Q: The target is the TfoX N-terminal domain-containing protein from Actinomycetes, possibly one domain of it: MDAAAFEDASRTLLKEHPGDERGRMLQSPGLKTSGAFYAFATGNDLVVKLPAARVVELIEAGTGRPCAPRAGRPMRQWVRLTPADAELRLAYPAEAREFVTGLAAW

The starting antibody Fv, numbered sequentially along its heavy (H:) and light (L:) chains, is: VH: QVQLVQSGAEVAKPGTSVKLSCKASGYTYTSLYMQWVKQRPGQGLEWIGTINAYYGNKGYAQKFQGKATLTADKSSKTVYMHLSSLASEDSAVYYCARGKYGSATQMAYWGQGTSVTVSS VL: DIVMTQSHLSMSTSLGDPVSITCKASQDIGKLVAWYQQKPGQSPRRLIYSADSRDIGVPDRFTGSGAGTDFTFTISSVQAEDLAVYYCQQHYNFPLTFGGGTKLEIK

Folding the sequences together gives this model.
Amino acid sequence: MDAAAFEDASRTLLKEHPGDERGRMLQSPGLKTSGAFYAFATGNDLVVKLPAARVVELIEAGTGRPCAPRAGRPMRQWVRLTPADAELRLAYPAEAREFVTGLAAW
Amino acid sequence: QVQLVQSGAEVAKPGTSVKLSCKASGYTYTSLYMQWVKQRPGQGLEWIGTINAYYGNKGYAQKFQGKATLTADKSSKTVYMHLSSLASEDSAVYYCARGKYGSATQMAYWGQGTSVTVSS
Amino acid sequence: DIVMTQSHLSMSTSLGDPVSITCKASQDIGKLVAWYQQKPGQSPRRLIYSADSRDIGVPDRFTGSGAGTDFTFTISSVQAEDLAVYYCQQHYNFPLTFGGGTKLEIK
């Protein structure tokens, strides 16, 4: 997923959630809700924050890859994805946003 | 191509219950909110509630608390709505709907509707 | 709950004429309104979301506008297939709520 695709997804998500913000995770563009990052783009990857069991499921299915900022230990609640279609490029950040806001039962 | 296929028409006696289903196909994403909407004959649309088919979190309009119960089976991509203590005002078409990318608040794709008739 | 009010239950128009349908929210909802078309015997179809964003495959003659509490849905040149009931719906907060609907009729 290139920078233009992440920007397109970001515009859509910010339009639906006008209280959210853009931010930067180091040099990577990202999305925040209430000050917490839930998605960012690095290289050709979309990186999203999800529950640990969901991260394991995505990695085991071959859909995701571990997010490890240095040798040794993958982050438990972050997963690297390379979604090929525009719906998936929106769906994973949207799921991550729900997780970061607490999966509120209403 | 997303498809939502709902269960067949129901005819029920007052005081009984029915369980409606909505099966999704044509997509690979599993974390999706499914909305349910009521429409009485010749009347408008009423939102009943929503359920996330993967995580199971859900919510209802206050009018439907105690009337409608939403459940999900993520392995079969099917969401269910149970309507209890049926009365004549429950006679309606019931739709399931979901967002384009699993949004909790949007209804981009709609099922064909299920007719429920409560006859005395 | 956010009440969505469509003040006209029905509107008559002629083929080729513009028509506008209005919807008022009981509170500021930003631009988070959708518009649905329901033809007789069919499921609703979403045409517009986020006040002015057209769904893919929706013809250009359908537009939406507004923000805050006042929203407008416009058909620039009414065609025969546009005979339907049109609903607004807020997607700002739970519970999700619809307007009462506006039936479009041809004179």

A: Every structure, gain, loss and tie here is computed rather than measured.

Q: In CDR-H3, H:Tyr101 hydrogen-bonds to the target's Glu16 and rests against Leu90, Ala91 and Ala94. Would H:Tyr101Arg be a stronger or a weaker candidate?

A: Weaker, by prediction. Arginine forms a salt bridge with Glu16 but loses Ala91, and hydrogen bonds to the target's Glu95 and Glu98 disappear elsewhere. A ring probably suits this nonpolar patch better.

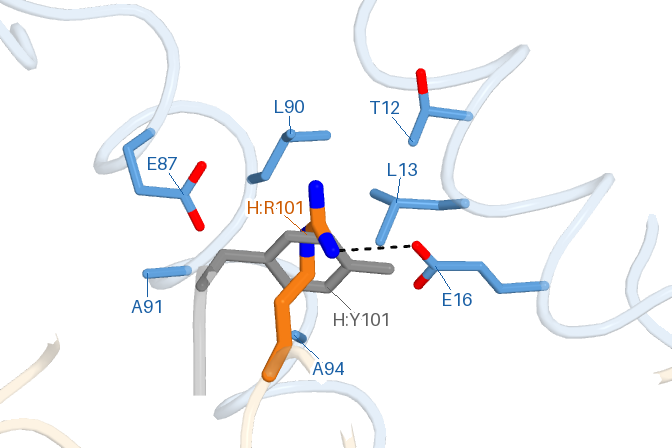
H:Tyr101Arg near Glu16, Leu90, Ala91 and Ala94, with the old side chain gray, the new one orange and the target blue. Here and below, any dashes link polar atoms that lie close in one sampled model; some don't hold up in repeat predictions, and the text doesn't count them.

Q: H:Met34, in CDR-H1, makes no lasting target contact. Does H:Met34Ile tend to improve or spoil binding?

A: It is predicted to improve it, becoming the running best. Isoleucine makes no lasting contact either, though other contacts rearrange. It may seat the loop differently, but the contacts don't explain the gain.

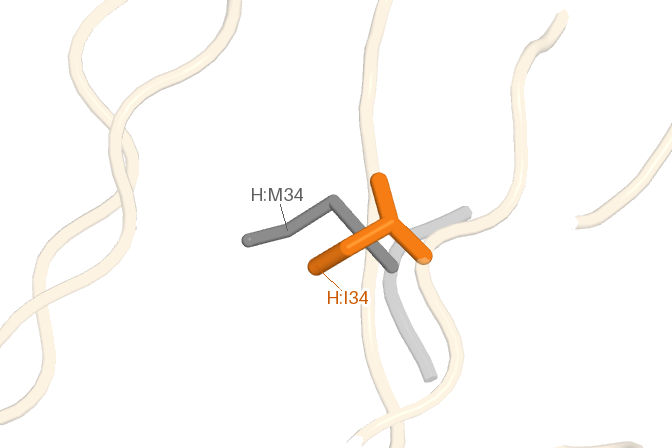
H:Met34Ile, with no target residue close enough to draw.

Q: H:Tyr54, in CDR-H2, hydrogen-bonds to the target's Glu57. Verdict on H:Tyr54Phe?

A: Strongly detrimental in the model. Phenylalanine lacks the hydroxyl and holds no stable contact, suggesting that the bond to Glu57 anchors this ring.

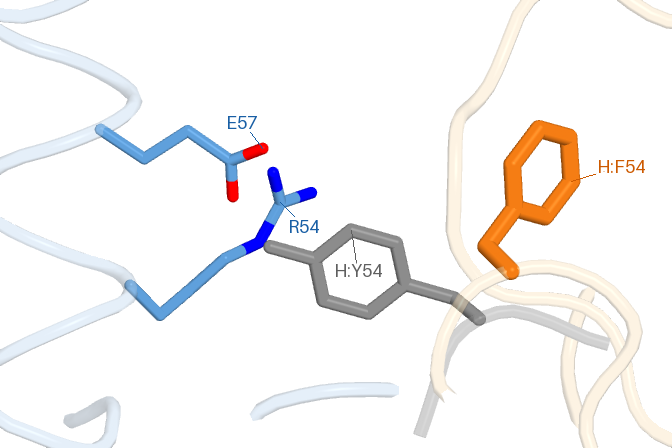
H:Tyr54Phe beside the target's Arg54 and Glu57.

Q: In the running best, H:Tyr101 lies against the target's Thr12, Glu16 and Leu90. Would H:Tyr101Thr be stronger or weaker?

A: Weaker, the prediction says. Threonine hydrogen-bonds to Glu16 and touches Leu90, but loses Thr12. As with arginine, bonding to Glu16 apparently cannot replace the ring's broad surface.

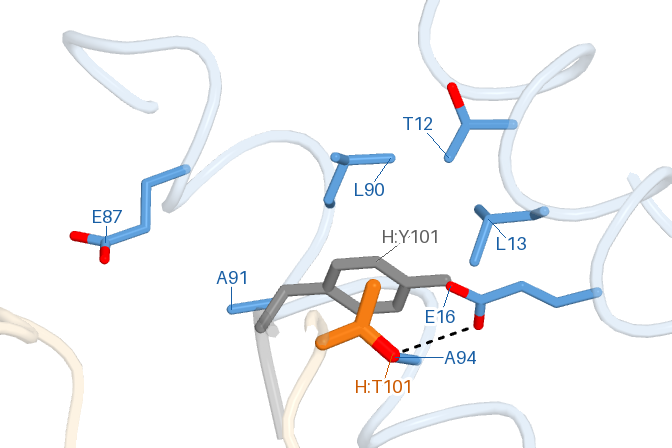
H:Tyr101Thr near the target's Thr12, Glu16 and Leu90.

Q: H:Tyr55, in CDR-H2, touches and hydrogen-bonds to the target's Glu95, while L:Ser53, in CDR-L2, grazes Lys15. Does H:Tyr55Asp/L:Ser53Gly improve or spoil binding?

A: It is expected to spoil it badly, and no reliable binding arrangement emerges. Losing the ring and putting an acid near Glu95 could be responsible, but the two substitutions aren't separated.

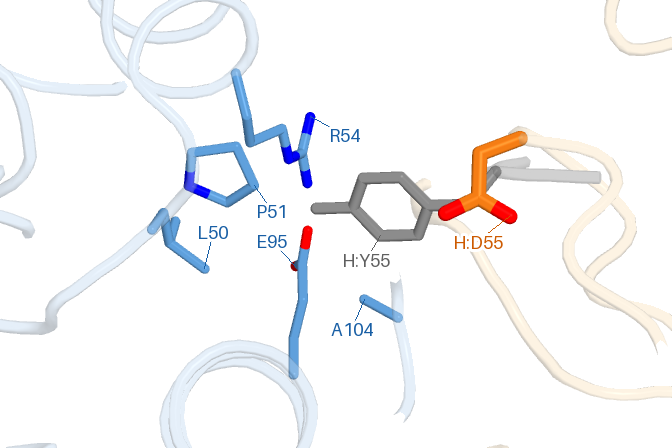
H:Tyr55Asp laid onto the earlier pose, near the target's Pro51, Arg54 and Glu95.

Q: H:Ser103, in CDR-H3, just brushes the target's Glu98. Verdict on H:Ser103Arg?

A: Highly detrimental, as computed. Arginine gains a salt bridge with Glu16 and touches Ala94, while H:Tyr101 loses Thr12. Its bulk may disturb the loop despite the matching charge.

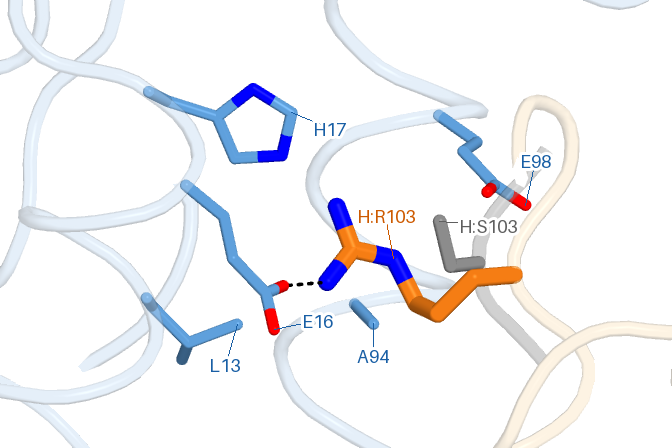
H:Ser103Arg near the target's Glu16, Ala94 and Glu98.

Q: H:Tyr54 bonds to the target's Glu57, and H:Tyr101 covers Thr12, Glu16 and Leu90. Would H:Tyr54Met/H:Tyr101Phe be stronger or weaker?

A: Far weaker, by prediction. Phenylalanine keeps those contacts and adds a backbone hydrogen bond to His17, whereas methionine only skims Glu95. The missing Glu57 bond is a likely cause, as with H:Tyr54Phe, though neither substitution is isolated.

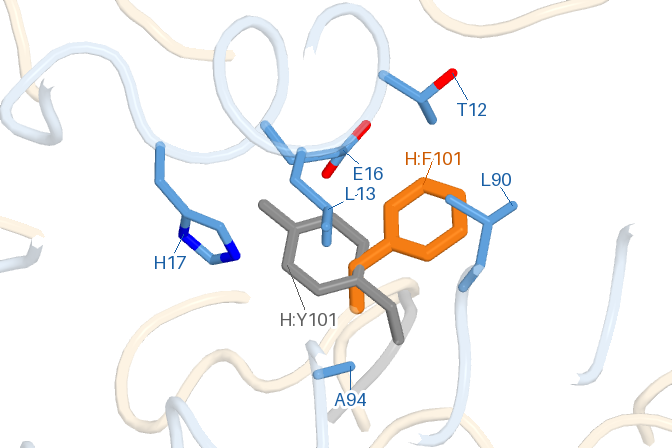
H:Tyr101Phe near the target's Thr12, Glu16, His17 and Leu90, with the old binder laid onto the new pose.

Q: Given the contact and hydrogen bond between H:Tyr55 and the target's Glu95, does H:Tyr55Pro improve or spoil binding?

A: It is predicted to spoil it severely, leaving no trustworthy placement. Like aspartate, proline removes the ring and hydroxyl that probably secure this spot, and it may also distort the loop.

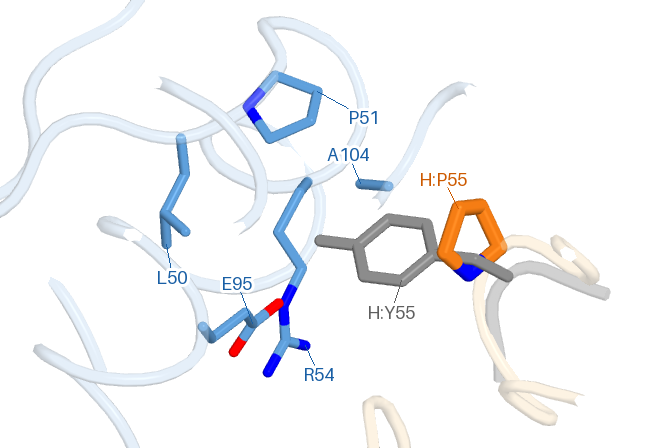
H:Tyr55Pro laid onto the earlier pose, near the target's Pro51, Arg54 and Glu95.

Q: H:Asn57, in CDR-H2, sits against the target's Ala104. Verdict on H:Asn57Leu?

A: Very detrimental in the model. Leucine still touches Ala104, so the contacts leave the drop unexplained. Asparagine's polar amide may help shape the loop.

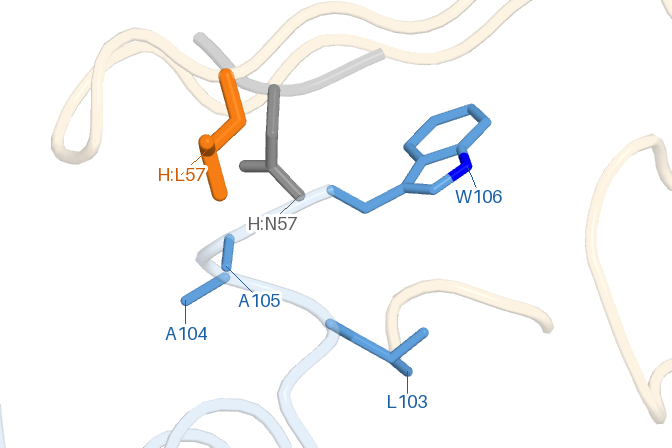
H:Asn57Leu beside the target's Leu103, Ala104, Ala105 and Trp106.

Q: H:Lys100, in CDR-H3, has no persistent target contact. Would H:Lys100Tyr be stronger or weaker?

A: Stronger, by prediction, and it becomes the running best. Tyrosine settles against the target's Glu87 and Leu90, and H:Thr105 gains a hydrogen bond to Glu16. The ring likely covers helix surface that lysine leaves unused.

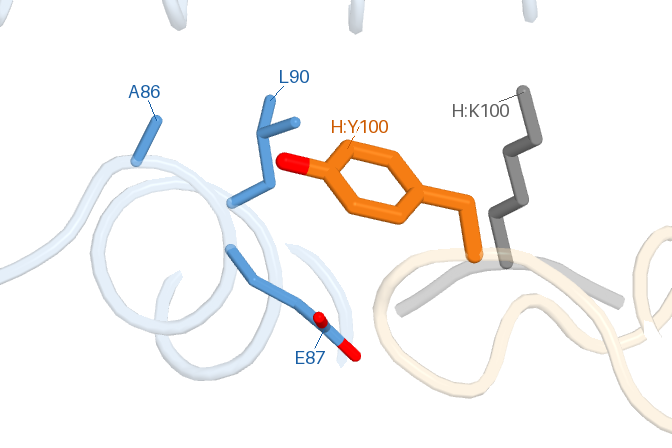
H:Lys100Tyr beside the target's Ala86, Glu87 and Leu90.

Q: H:Ser31, in CDR-H1, contacts the target's Glu95, and H:Gly59, in CDR-H2, hardly reaches Trp106. Does H:Ser31Glu/H:Gly59Tyr improve or spoil binding?

A: It is expected to spoil it greatly, and the model finds no convincing complex. Repulsion from Glu95 or crowding near Trp106 could each contribute.

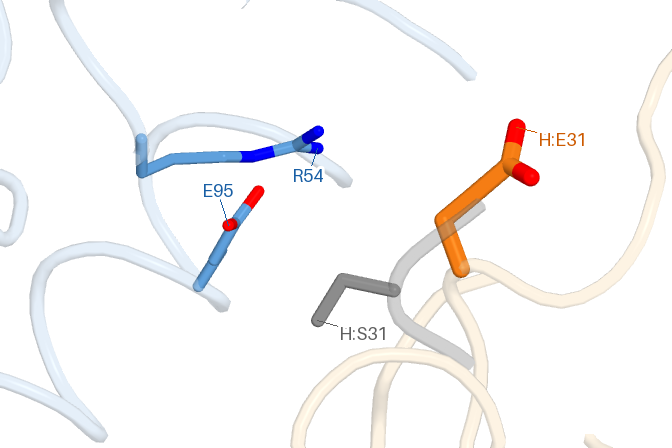
H:Ser31Glu laid onto the earlier pose, near the target's Arg54 and Glu95.

Q: H:Tyr33, in CDR-H1, leans on the target's Glu98 and hydrogen-bonds to it. Verdict on H:Tyr33Gly?

A: Sharply detrimental, as computed. Glycine loses both interactions, and hydrogen bonds to the target's Arg54 and Glu16 vanish elsewhere. The tyrosine probably steadies the wider interface.

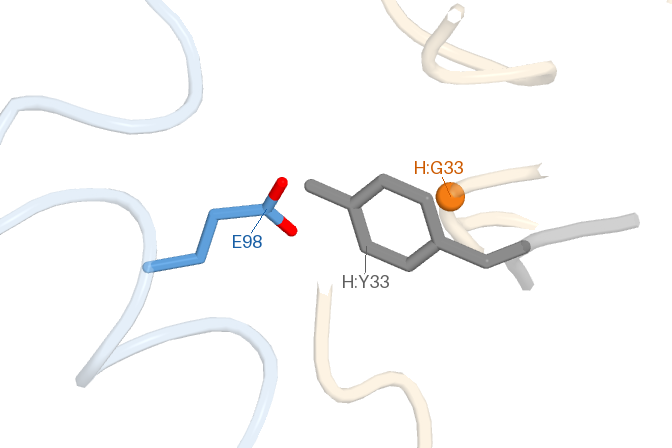
H:Tyr33Gly beside the target's Glu98.

Q: H:Tyr54 touches the target's Arg54 and bonds to Glu57, while H:Tyr100 meets Glu87 and Leu90. Would H:Tyr54Arg/H:Tyr100Lys be stronger or weaker?

A: Much weaker, the prediction says, and the binder shifts. The new arginine sits near the target's like-charged Arg54, and the restored lysine touches Glu16 instead. Repulsion and the loss of both rings plausibly share the blame.

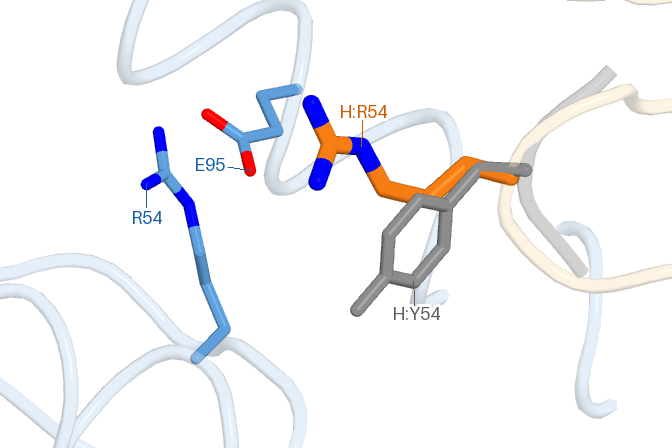
H:Tyr54Arg near the target's Arg54 and Glu95, with the old binder laid onto the new pose.

Q: L:Ser50, in CDR-L2, touches the target's Lys15, while L:Asn93, in CDR-L3, has no regular contact. Does L:Ser50Gln/L:Asn93Ser improve or spoil binding?

A: It is predicted to improve it, and both carry into the running best. Glutamine hydrogen-bonds to Glu16 and the backbone of Thr12, and its own backbone bonds to Lys15. The new serine makes no lasting contact. Glutamine's longer polar reach is a plausible explanation, but neither substitution appears alone.

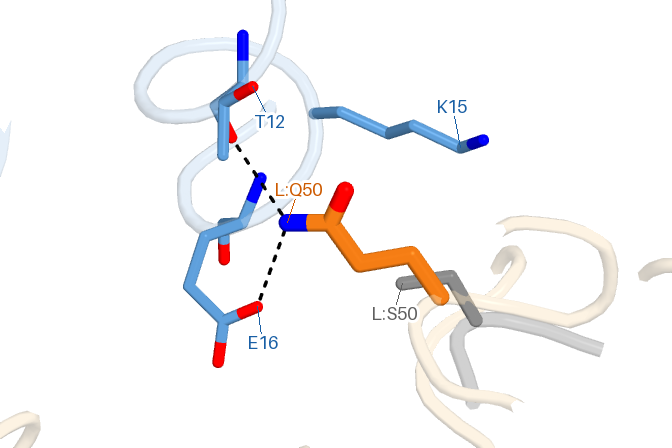
L:Ser50Gln beside the target's Thr12, Lys15 and Glu16.

Q: H:Tyr29, in CDR-H1, nestles among the target's Leu88, Ala91, Tyr92 and Glu95, hydrogen-bonding to Glu95 and the backbone of Ala91. Verdict on H:Tyr29His?

A: About neutral in the model, so the running best stays. Histidine loses the Ala91 bond but keeps the Glu95 bond and most of the packing. A smaller polar ring seems sufficient.

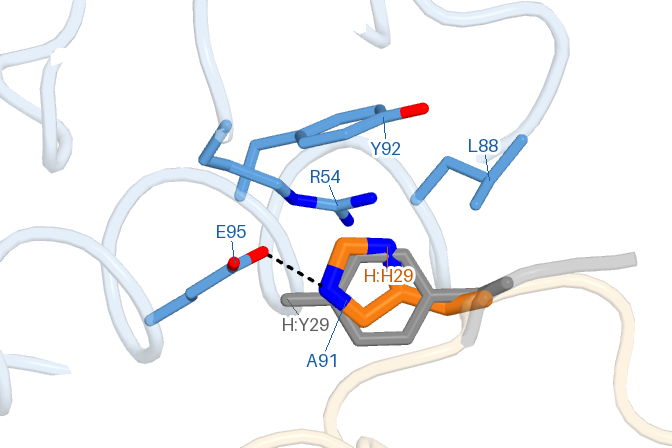
H:Tyr29His among the target's Leu88, Ala91, Tyr92 and Glu95.

Q: Which design is best overall?

A: The one carrying H:Met34Ile/H:Lys100Tyr/L:Ser50Gln/L:Asn93Ser, predicted to be far better than the start, with a confidently modelled interface: VH: QVQLVQSGAEVAKPGTSVKLSCKASGYTYTSLYIQWVKQRPGQGLEWIGTINAYYGNKGYAQKFQGKATLTADKSSKTVYMHLSSLASEDSAVYYCARGYYGSATQMAYWGQGTSVTVSS VL: DIVMTQSHLSMSTSLGDPVSITCKASQDIGKLVAWYQQKPGQSPRRLIYQADSRDIGVPDRFTGSGAGTDFTFTISSVQAEDLAVYYCQQHYSFPLTFGGGTKLEIK

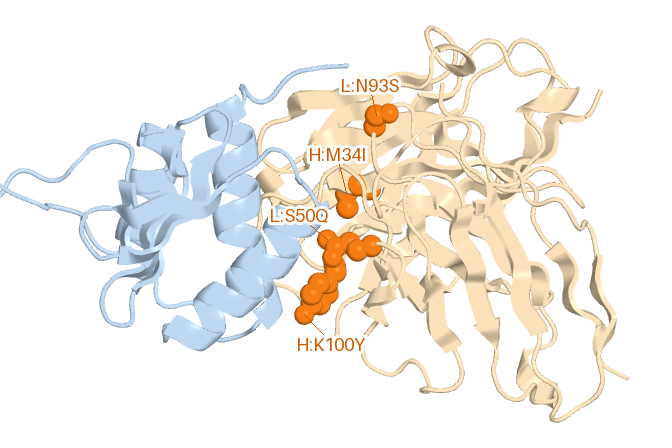
The final complex, with the target pale blue, the binder pale orange and the changed side chains as orange spheres.

Q: What does this target want from a binder?

A: The predictions favor tyrosines whose hydroxyls reach its glutamates: H:Tyr33 at Glu98, H:Tyr54 at Glu57 and H:Tyr55 at Glu95. They also favor rings along the helix from Glu87 to Glu95, supplied by H:Tyr100, H:Tyr101 and either tyrosine or histidine at H:29. Around the target's Thr12, Lys15 and Glu16, neutral hydrogen-bonding side chains such as L:Gln50 and H:Thr105 appear to fit. Keep H:Ile34, H:Asn57 and a small residue at H:103.

Avoid stripping the anchoring rings or hydroxyls, or adding arginine at H:101 or H:103 merely for a salt bridge. Acids near the target's Glu95 and positive charge near its Arg54 also look unfavorable, though that evidence comes only from paired substitutions.